# Swapping residues in an antibody against a Ner DNA-binding protein

The target is Ner winged helix-turn-helix DNA-binding domain-containing protein.

Target sequence: MNLYVNIKMDRNQIKKALSEKGYDFSMLAEVMERSPSLVSKVAARQAKSRLIANAIAKVLGRDIREIFPDVVEYHHPKATNNSEREQRKDQLAKLLKAK

Starting antibody Fv, numbered sequentially along each chain: VH: QVQLVQSGAEVKKPGASVKVSCKASGYLHKILGFNWMRQAPGQGLEWMGWILILVGYAKYADKFQGRVTFTLDTSISTAYMELSRLRSDDTAVYYCARRSLLGIFALPYWGQGTLVTVSS VL: DVVMTQSPLSLPVTLGQPASISCRSSQSLLDSNGNTRLHWYLQKPGQSPQLLIYKASNRYSGVPDRFSGSGSGTDFTLKISRVEAEDVGVYYCMQDVQSPKTFGQGTKLEIK

Here is the predicted structure of the unmutated complex.
């Protein structure tokens, strides 16, 4: 029997999982050249950063959707606001290669 | 012993592009990135940006935004800097540099520099 | 951008005498973890920059103890207690508290 359970990792679970790898939010912030408060806020869903969320996933060796099932913005390629219009803009540098 | 070895000097015409390589050898912390600086003849040092190894994310100084691209080939421990639409005032020695440890922040490891000359 | 201002820009010094280089930033270099993000480099003639001092006052490995750094906030000093011939070159302060990382204009130290 397969059960589909999207169990998000909260800030404390993320913090614990990082600690098991020998890291903390401050060390991750230093590597990313971001504030420790931003890293903590992203883990707590009090701020959004695909960059920080992706870094957490890479350090933990887990899929970002496994860690942040509740943050839809992280589940798809970079497609931002006004998706019809911004998809054209956000992919401009990459889409010219596809042209 | 940690070394950063850069590609050789280049002479370019205005409007062209240049790609400088920086190969790392010896032990370096895999999650730390590469920084790029330049130094025009007789002038000071200027930071161009950095690229993080962990996520392949690059940050560029605003004045180079749109003209510079940093890339990595982690299989050969090599970083690349490509600067496009060259102008005569892009003539400089280009350096790569890396951090050694978390908590120090500073850049103890520098490549030997790559002279790029832009002249018509 | 954080502006880094060095003085003097040219520093002729008699061999064996002390030297002092000032660096001032347009804003505080203290980060949110209490680190003062000011570093000193020496570029000897024909060479790449080499790290001397990190986080305002910490000598990097292999740097002679005649080099010392001090200061906090926006005002910083590099001192050489007794200048030697090998100390000739251009000294740069650098901040990395925020992007873009910025250098001072450099101080050229010469033996007079």

All structures and binding outcomes here are computed predictions, not assay results.

## Heavy G33S, heavy Y57H and light N33Q

Does a candidate with these swaps bind better or worse than the starting design? Better: predicted binding improves, and it becomes the current lead.

Heavy S33 brushes target E33, where glycine had no steady contact, and heavy H57 rests against target L51 as tyrosine did. Light N33 only grazed target S26 and P36, while the longer glutamine hydrogen-bonds to the first and packs against the second.

Nearby, heavy L52 meets target E33, and heavy L54 gains packing with target V31 and a backbone hydrogen bond to target K58. Heavy W50 loses its hydrogen bond to target E33. No single swap can take the credit.

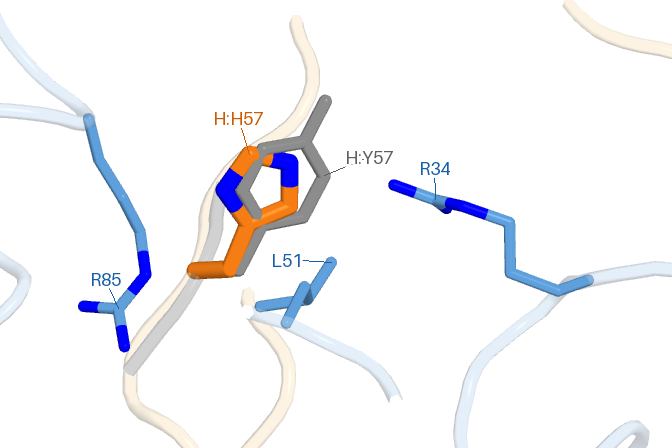
Heavy Y57H with the old binder laid onto the new pose, showing the old side chain in gray, the new in orange and target R34, L51 and R85 in blue. The close-ups each come from a single predicted structure, whose polar contacts are dashed; some don't hold up in repeat predictions, and the text doesn't count them.

## Heavy A58Y and F105R

Do these swaps damage binding? They do: predicted binding suffers badly, and the model cannot place the candidate with confidence.

Heavy A58 had no steady contact, but heavy F105 lay against target E30. Arginine might seem a natural partner for glutamate, yet it gives up the ring's flat packing surface. That loss, or crowding by the new tyrosine, could be responsible.

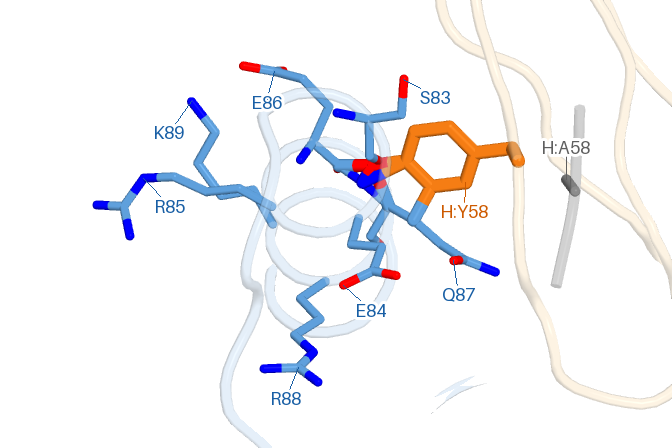
Heavy A58Y with target residues S83 through K89.

## Heavy V55L

How does heavy V55L compare with the current lead? It probably underperforms by a wide margin.

Valine nestles among target M32, L51 and A55. Leucine keeps target A55 but exchanges the others for the more polar N54 and K58, and heavy L52 loses its packing against target E33. This hydrophobic patch seems to fit a short, branched side chain better than a longer one.

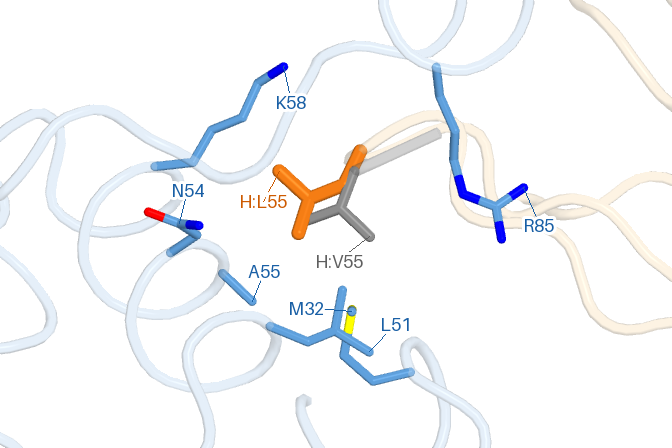
Heavy V55L with target M32, L51, N54, A55 and K58.

## Heavy I31M, L52F and L102T

How do these swaps change affinity? They probably lower it sharply, and no reliable pose emerges.

Each alters an existing contact: heavy I31 with target Y23 and V31, heavy L52 with target M32 and E33, and heavy L102 with target M27 and E30. Phenylalanine may be too bulky or threonine too small, but the effects cannot be separated.

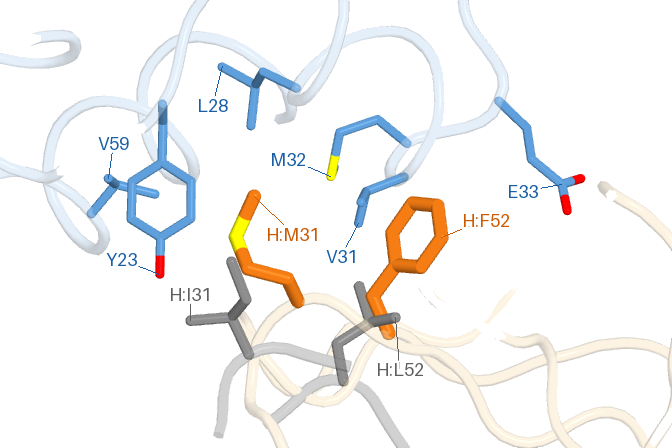
Heavy L52F and I31M with target Y23, V31, M32 and E33.

## Heavy L102N

Would the heavy L102N candidate bind better or worse than the current lead? Worse: modelled binding drops.

Leucine's packing against target M27 and E30 gives way to a backbone hydrogen bond to that glutamate. The pose shifts, bringing heavy R99 against target E33 and heavy L101 against target E30, while light Q33 loses its hydrogen bond to target S26. A small polar amide is probably poor cover for the target's methionine.

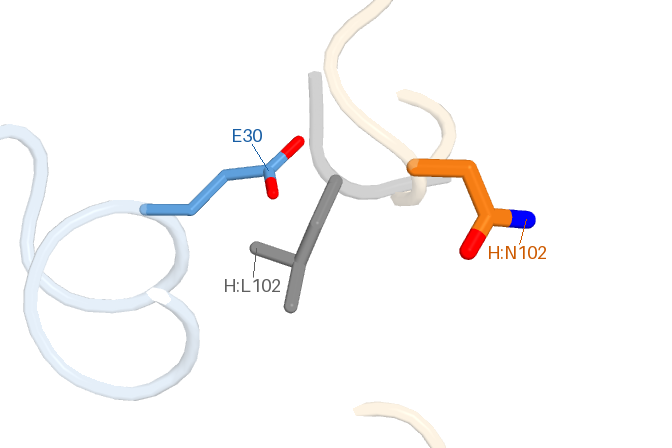
Heavy L102N with target E30, the old binder laid onto the new pose.

## Light K101L

Does light K101L harm binding? It does, and the predicted loss is large.

The lysine, in CDR-L3, forms a salt bridge with target E33. Leucine has no charge to offer, and the candidate finds no dependable pose. This suggests that the charge pair helps anchor the complex.

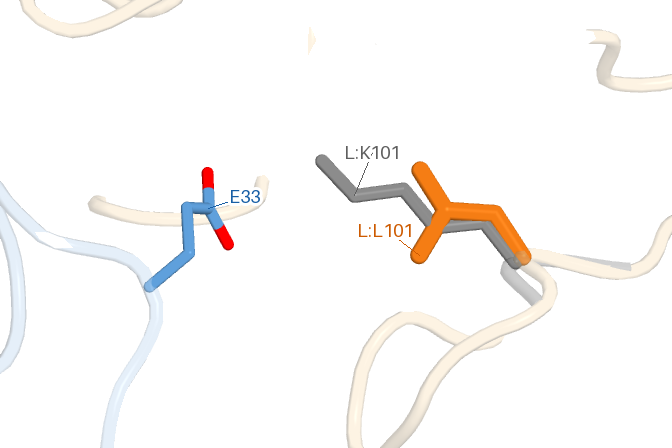
Light K101L with target E33, the candidate laid onto the earlier design's pose.

## Heavy L102V and light Q33L

How does this pair fare against the current lead? It probably underperforms.

Heavy V102 only skims target E30, whereas leucine packed against target M27 and E30. Light L33 still sits against target P36 but cannot make glutamine's hydrogen bond to target S26. Shorter reach, the missing polar group or both may explain the drop.

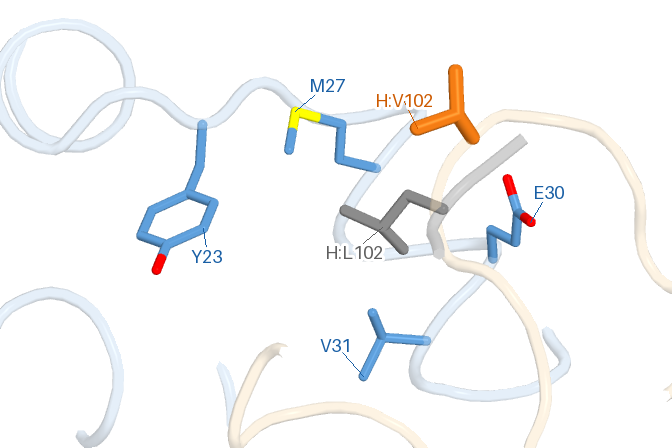
Heavy L102V with target Y23, M27, E30 and V31.

## Heavy I53V and L101Q

What do these swaps do to affinity? They probably raise it, and both carry forward into the current lead.

Heavy position 53 has no steady target contact before or after, and heavy 101 merely grazes target E30 either way. Packing is even lost between heavy I31 and target V31, and between heavy R99 and target E30. The contacts do not explain the gain.

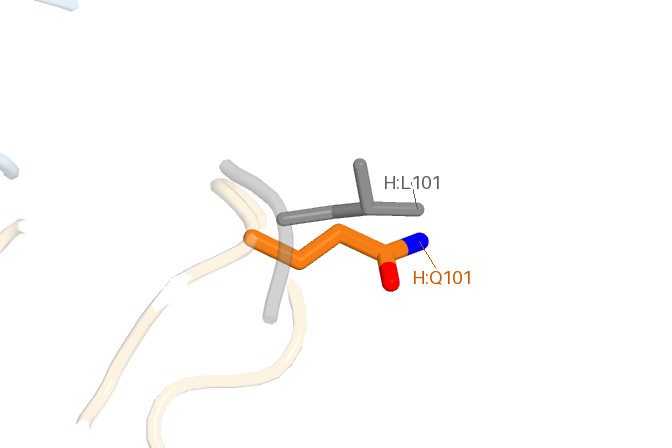
Heavy L101Q, with no target residue close enough to be drawn.

## Heavy L102Y

Is binding better or worse with heavy L102Y? Better: computed binding improves, and this candidate takes over as the current lead.

Tyrosine keeps leucine's contacts with target M27 and E30 and extends to target V31. CDR-H1 joins in, with heavy I31 settling against target Y23 and V31, and heavy L32 against target V31. The broad ring plausibly covers this helix face more fully, outweighing the loss of the salt bridge from heavy R99 to target E30.

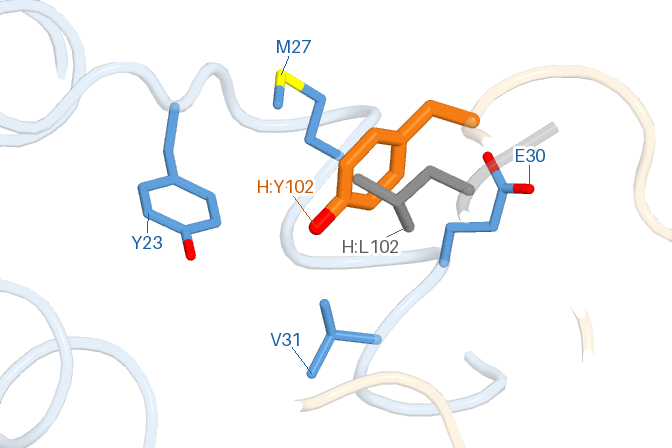
Heavy L102Y with target Y23, M27, E30 and V31.

## Light K101Y

Is light K101Y damaging? It is: predicted binding suffers severely, and the pose becomes uncertain.

Tyrosine can donate a hydrogen bond, but it cannot replace lysine's salt bridge to target E33. Leucine fares similarly here, which points to the positive charge as the missing ingredient.

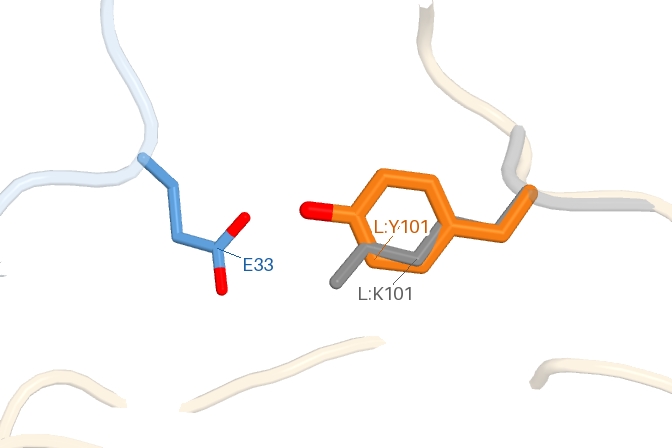
Light K101Y with target E33, the candidate laid onto the earlier design's pose.

## Heavy H29S, heavy Y102L and light K101Y

How does this combination measure up to the current lead? It probably falls far short, and it yields no trustworthy pose.

Heavy H29 only brushed target Y23, but heavy Y102 covered target M27, E30 and V31, and light K101 paired with target E33. Light K101Y alone causes a large predicted loss, so it could account for this one, and the other swaps do not rescue it.

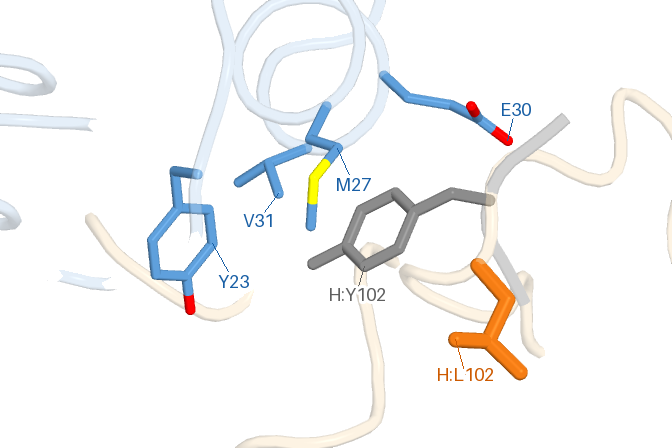
Heavy Y102L with target Y23, M27, E30 and V31, the candidate laid onto the earlier design's pose.

## Light D96N

How does light D96N change affinity? It probably leaves it about the same, so the current lead keeps its aspartate.

Neither side chain touches the target steadily, which may be why removing the charge matters little. Elsewhere, heavy L32 gains contact with target E30, while heavy L54 loses its packing with target M32 and V59.

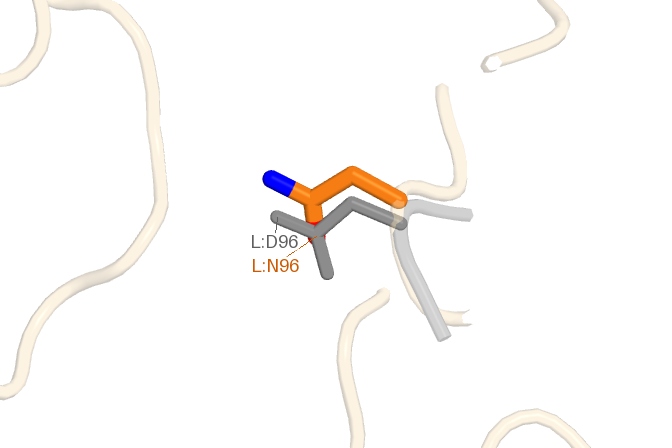
Light D96N, with no target residue near enough to be drawn.

## Heavy H29M and L54Q

Would a candidate with this pair bind better or worse? Much worse: predicted binding drops steeply, with no convincing placement on the target.

Heavy H29 has only a glancing contact with target Y23. Heavy L54, by contrast, is tucked among target V31, M32, A55, K58 and V59. A polar amide in that largely greasy pocket is the likelier culprit, though neither swap is tested alone.

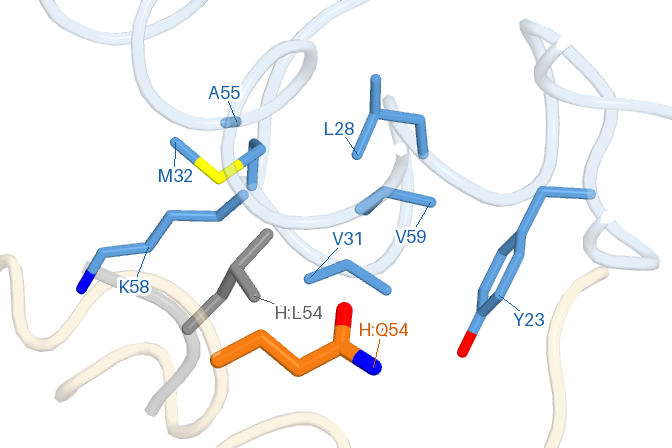
Heavy L54Q with target V31, M32, A55, K58 and V59, the candidate laid onto the earlier design's pose.

## Heavy H29S, S33N and Y102L

Do these swaps hurt binding? They do: modelled binding suffers.

Heavy S29 loses the faint touch on target Y23. Heavy N33 keeps serine's hydrogen bond to target E33 and adds one to the backbone of target V31, but no longer packs against the glutamate. Heavy L102 falls short of target V31, and heavy L54 loses target M32, although heavy R99 regains its salt bridge to target E30. Given the earlier comparison of leucine and tyrosine, losing the ring likely contributes.

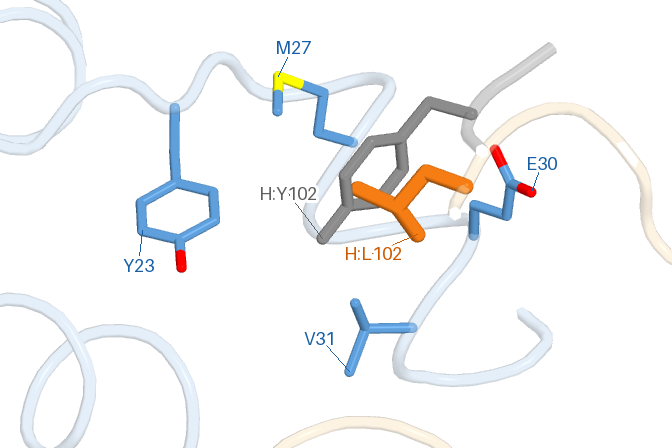
Heavy Y102L with target Y23, M27, E30 and V31.

## Heavy L54H

How does heavy L54H perform beside the current lead? It probably does far worse, and its pose cannot be predicted with confidence.

Leucine fills the pocket lined by target V31, M32, A55, K58 and V59. Histidine is flatter and more polar, so both shape and chemistry may be mismatched. This single swap supports the suspicion raised by glutamine, that the pocket prefers an aliphatic side chain.

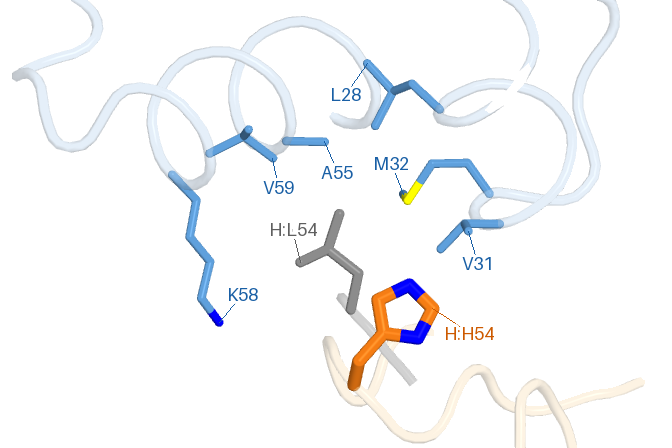
Heavy L54H with target L28, V31, M32, A55, K58 and V59.

## Heavy Y102I

What does heavy Y102I do to affinity? It probably lowers it, and the current lead stands.

Isoleucine reaches target M27, E30 and V31 just as tyrosine does, and the salt bridge from heavy R99 to target E30 returns. However, heavy I31 loses target Y23 and V31, and heavy L32 loses target V31. Part of tyrosine's value may lie in supporting the neighboring loop.

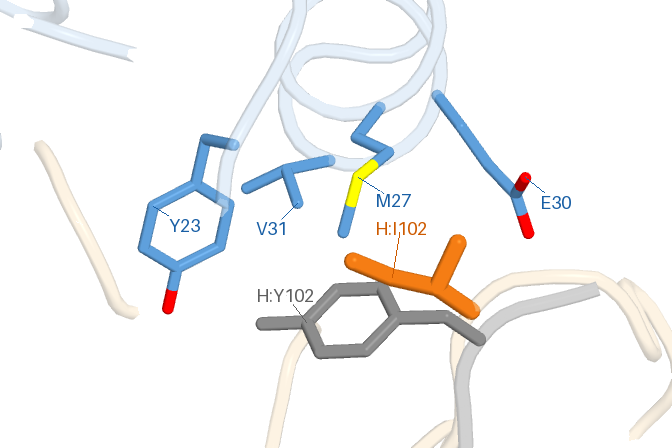
Heavy Y102I with target Y23, M27, E30 and V31, the old binder laid onto the new pose.

## The final design

The best design is the heavy L102Y candidate, which also carries heavy G33S, I53V, Y57H and L101Q and light N33Q. It is predicted to bind far better than the start, with a confidently modelled interface.

Final sequence: VH: QVQLVQSGAEVKKPGASVKVSCKASGYLHKILSFNWMRQAPGQGLEWMGWILVLVGHAKYADKFQGRVTFTLDTSISTAYMELSRLRSDDTAVYYCARRSQYGIFALPYWGQGTLVTVSS VL: DVVMTQSPLSLPVTLGQPASISCRSSQSLLDSQGNTRLHWYLQKPGQSPQLLIYKASNRYSGVPDRFSGSGSGTDFTLKISRVEAEDVGVYYCMQDVQSPKTFGQGTKLEIK

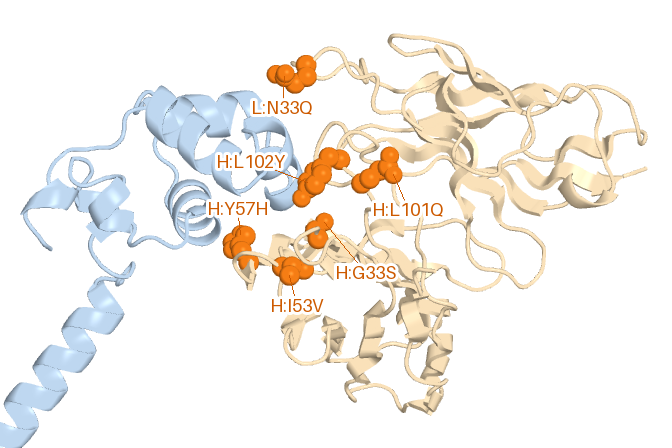
The whole final complex, with the target in pale blue, the binder in pale orange and side chains that differ from the start as orange spheres.

## What this target wants from a binder

The predictions favor closely fitted hydrophobic side chains on the target's helices. Leucine at heavy 54 fills the pocket around target V31, M32, A55, K58 and V59, and compact valine at heavy 55 fits target M32, L51 and A55. Tyrosine is the best residue tried at heavy 102, covering target M27, E30 and V31 with heavy I31 and L32 alongside.

They also favor a positive charge facing target E33. Light K101 supplies one, joined in the final model by a salt bridge from heavy R99 and a hydrogen bond from heavy S33. Target E30 is held by packing and backbone hydrogen bonds from CDR-H3, including heavy G103 and F105, and a salt bridge there appears dispensable.

The predictions argue against neutralizing light K101, putting polar residues at heavy 54, lengthening heavy 55 or shrinking heavy 102. Heavy I31, L52 and F105 change only within groups that fare much worse, so keeping them is the cautious choice.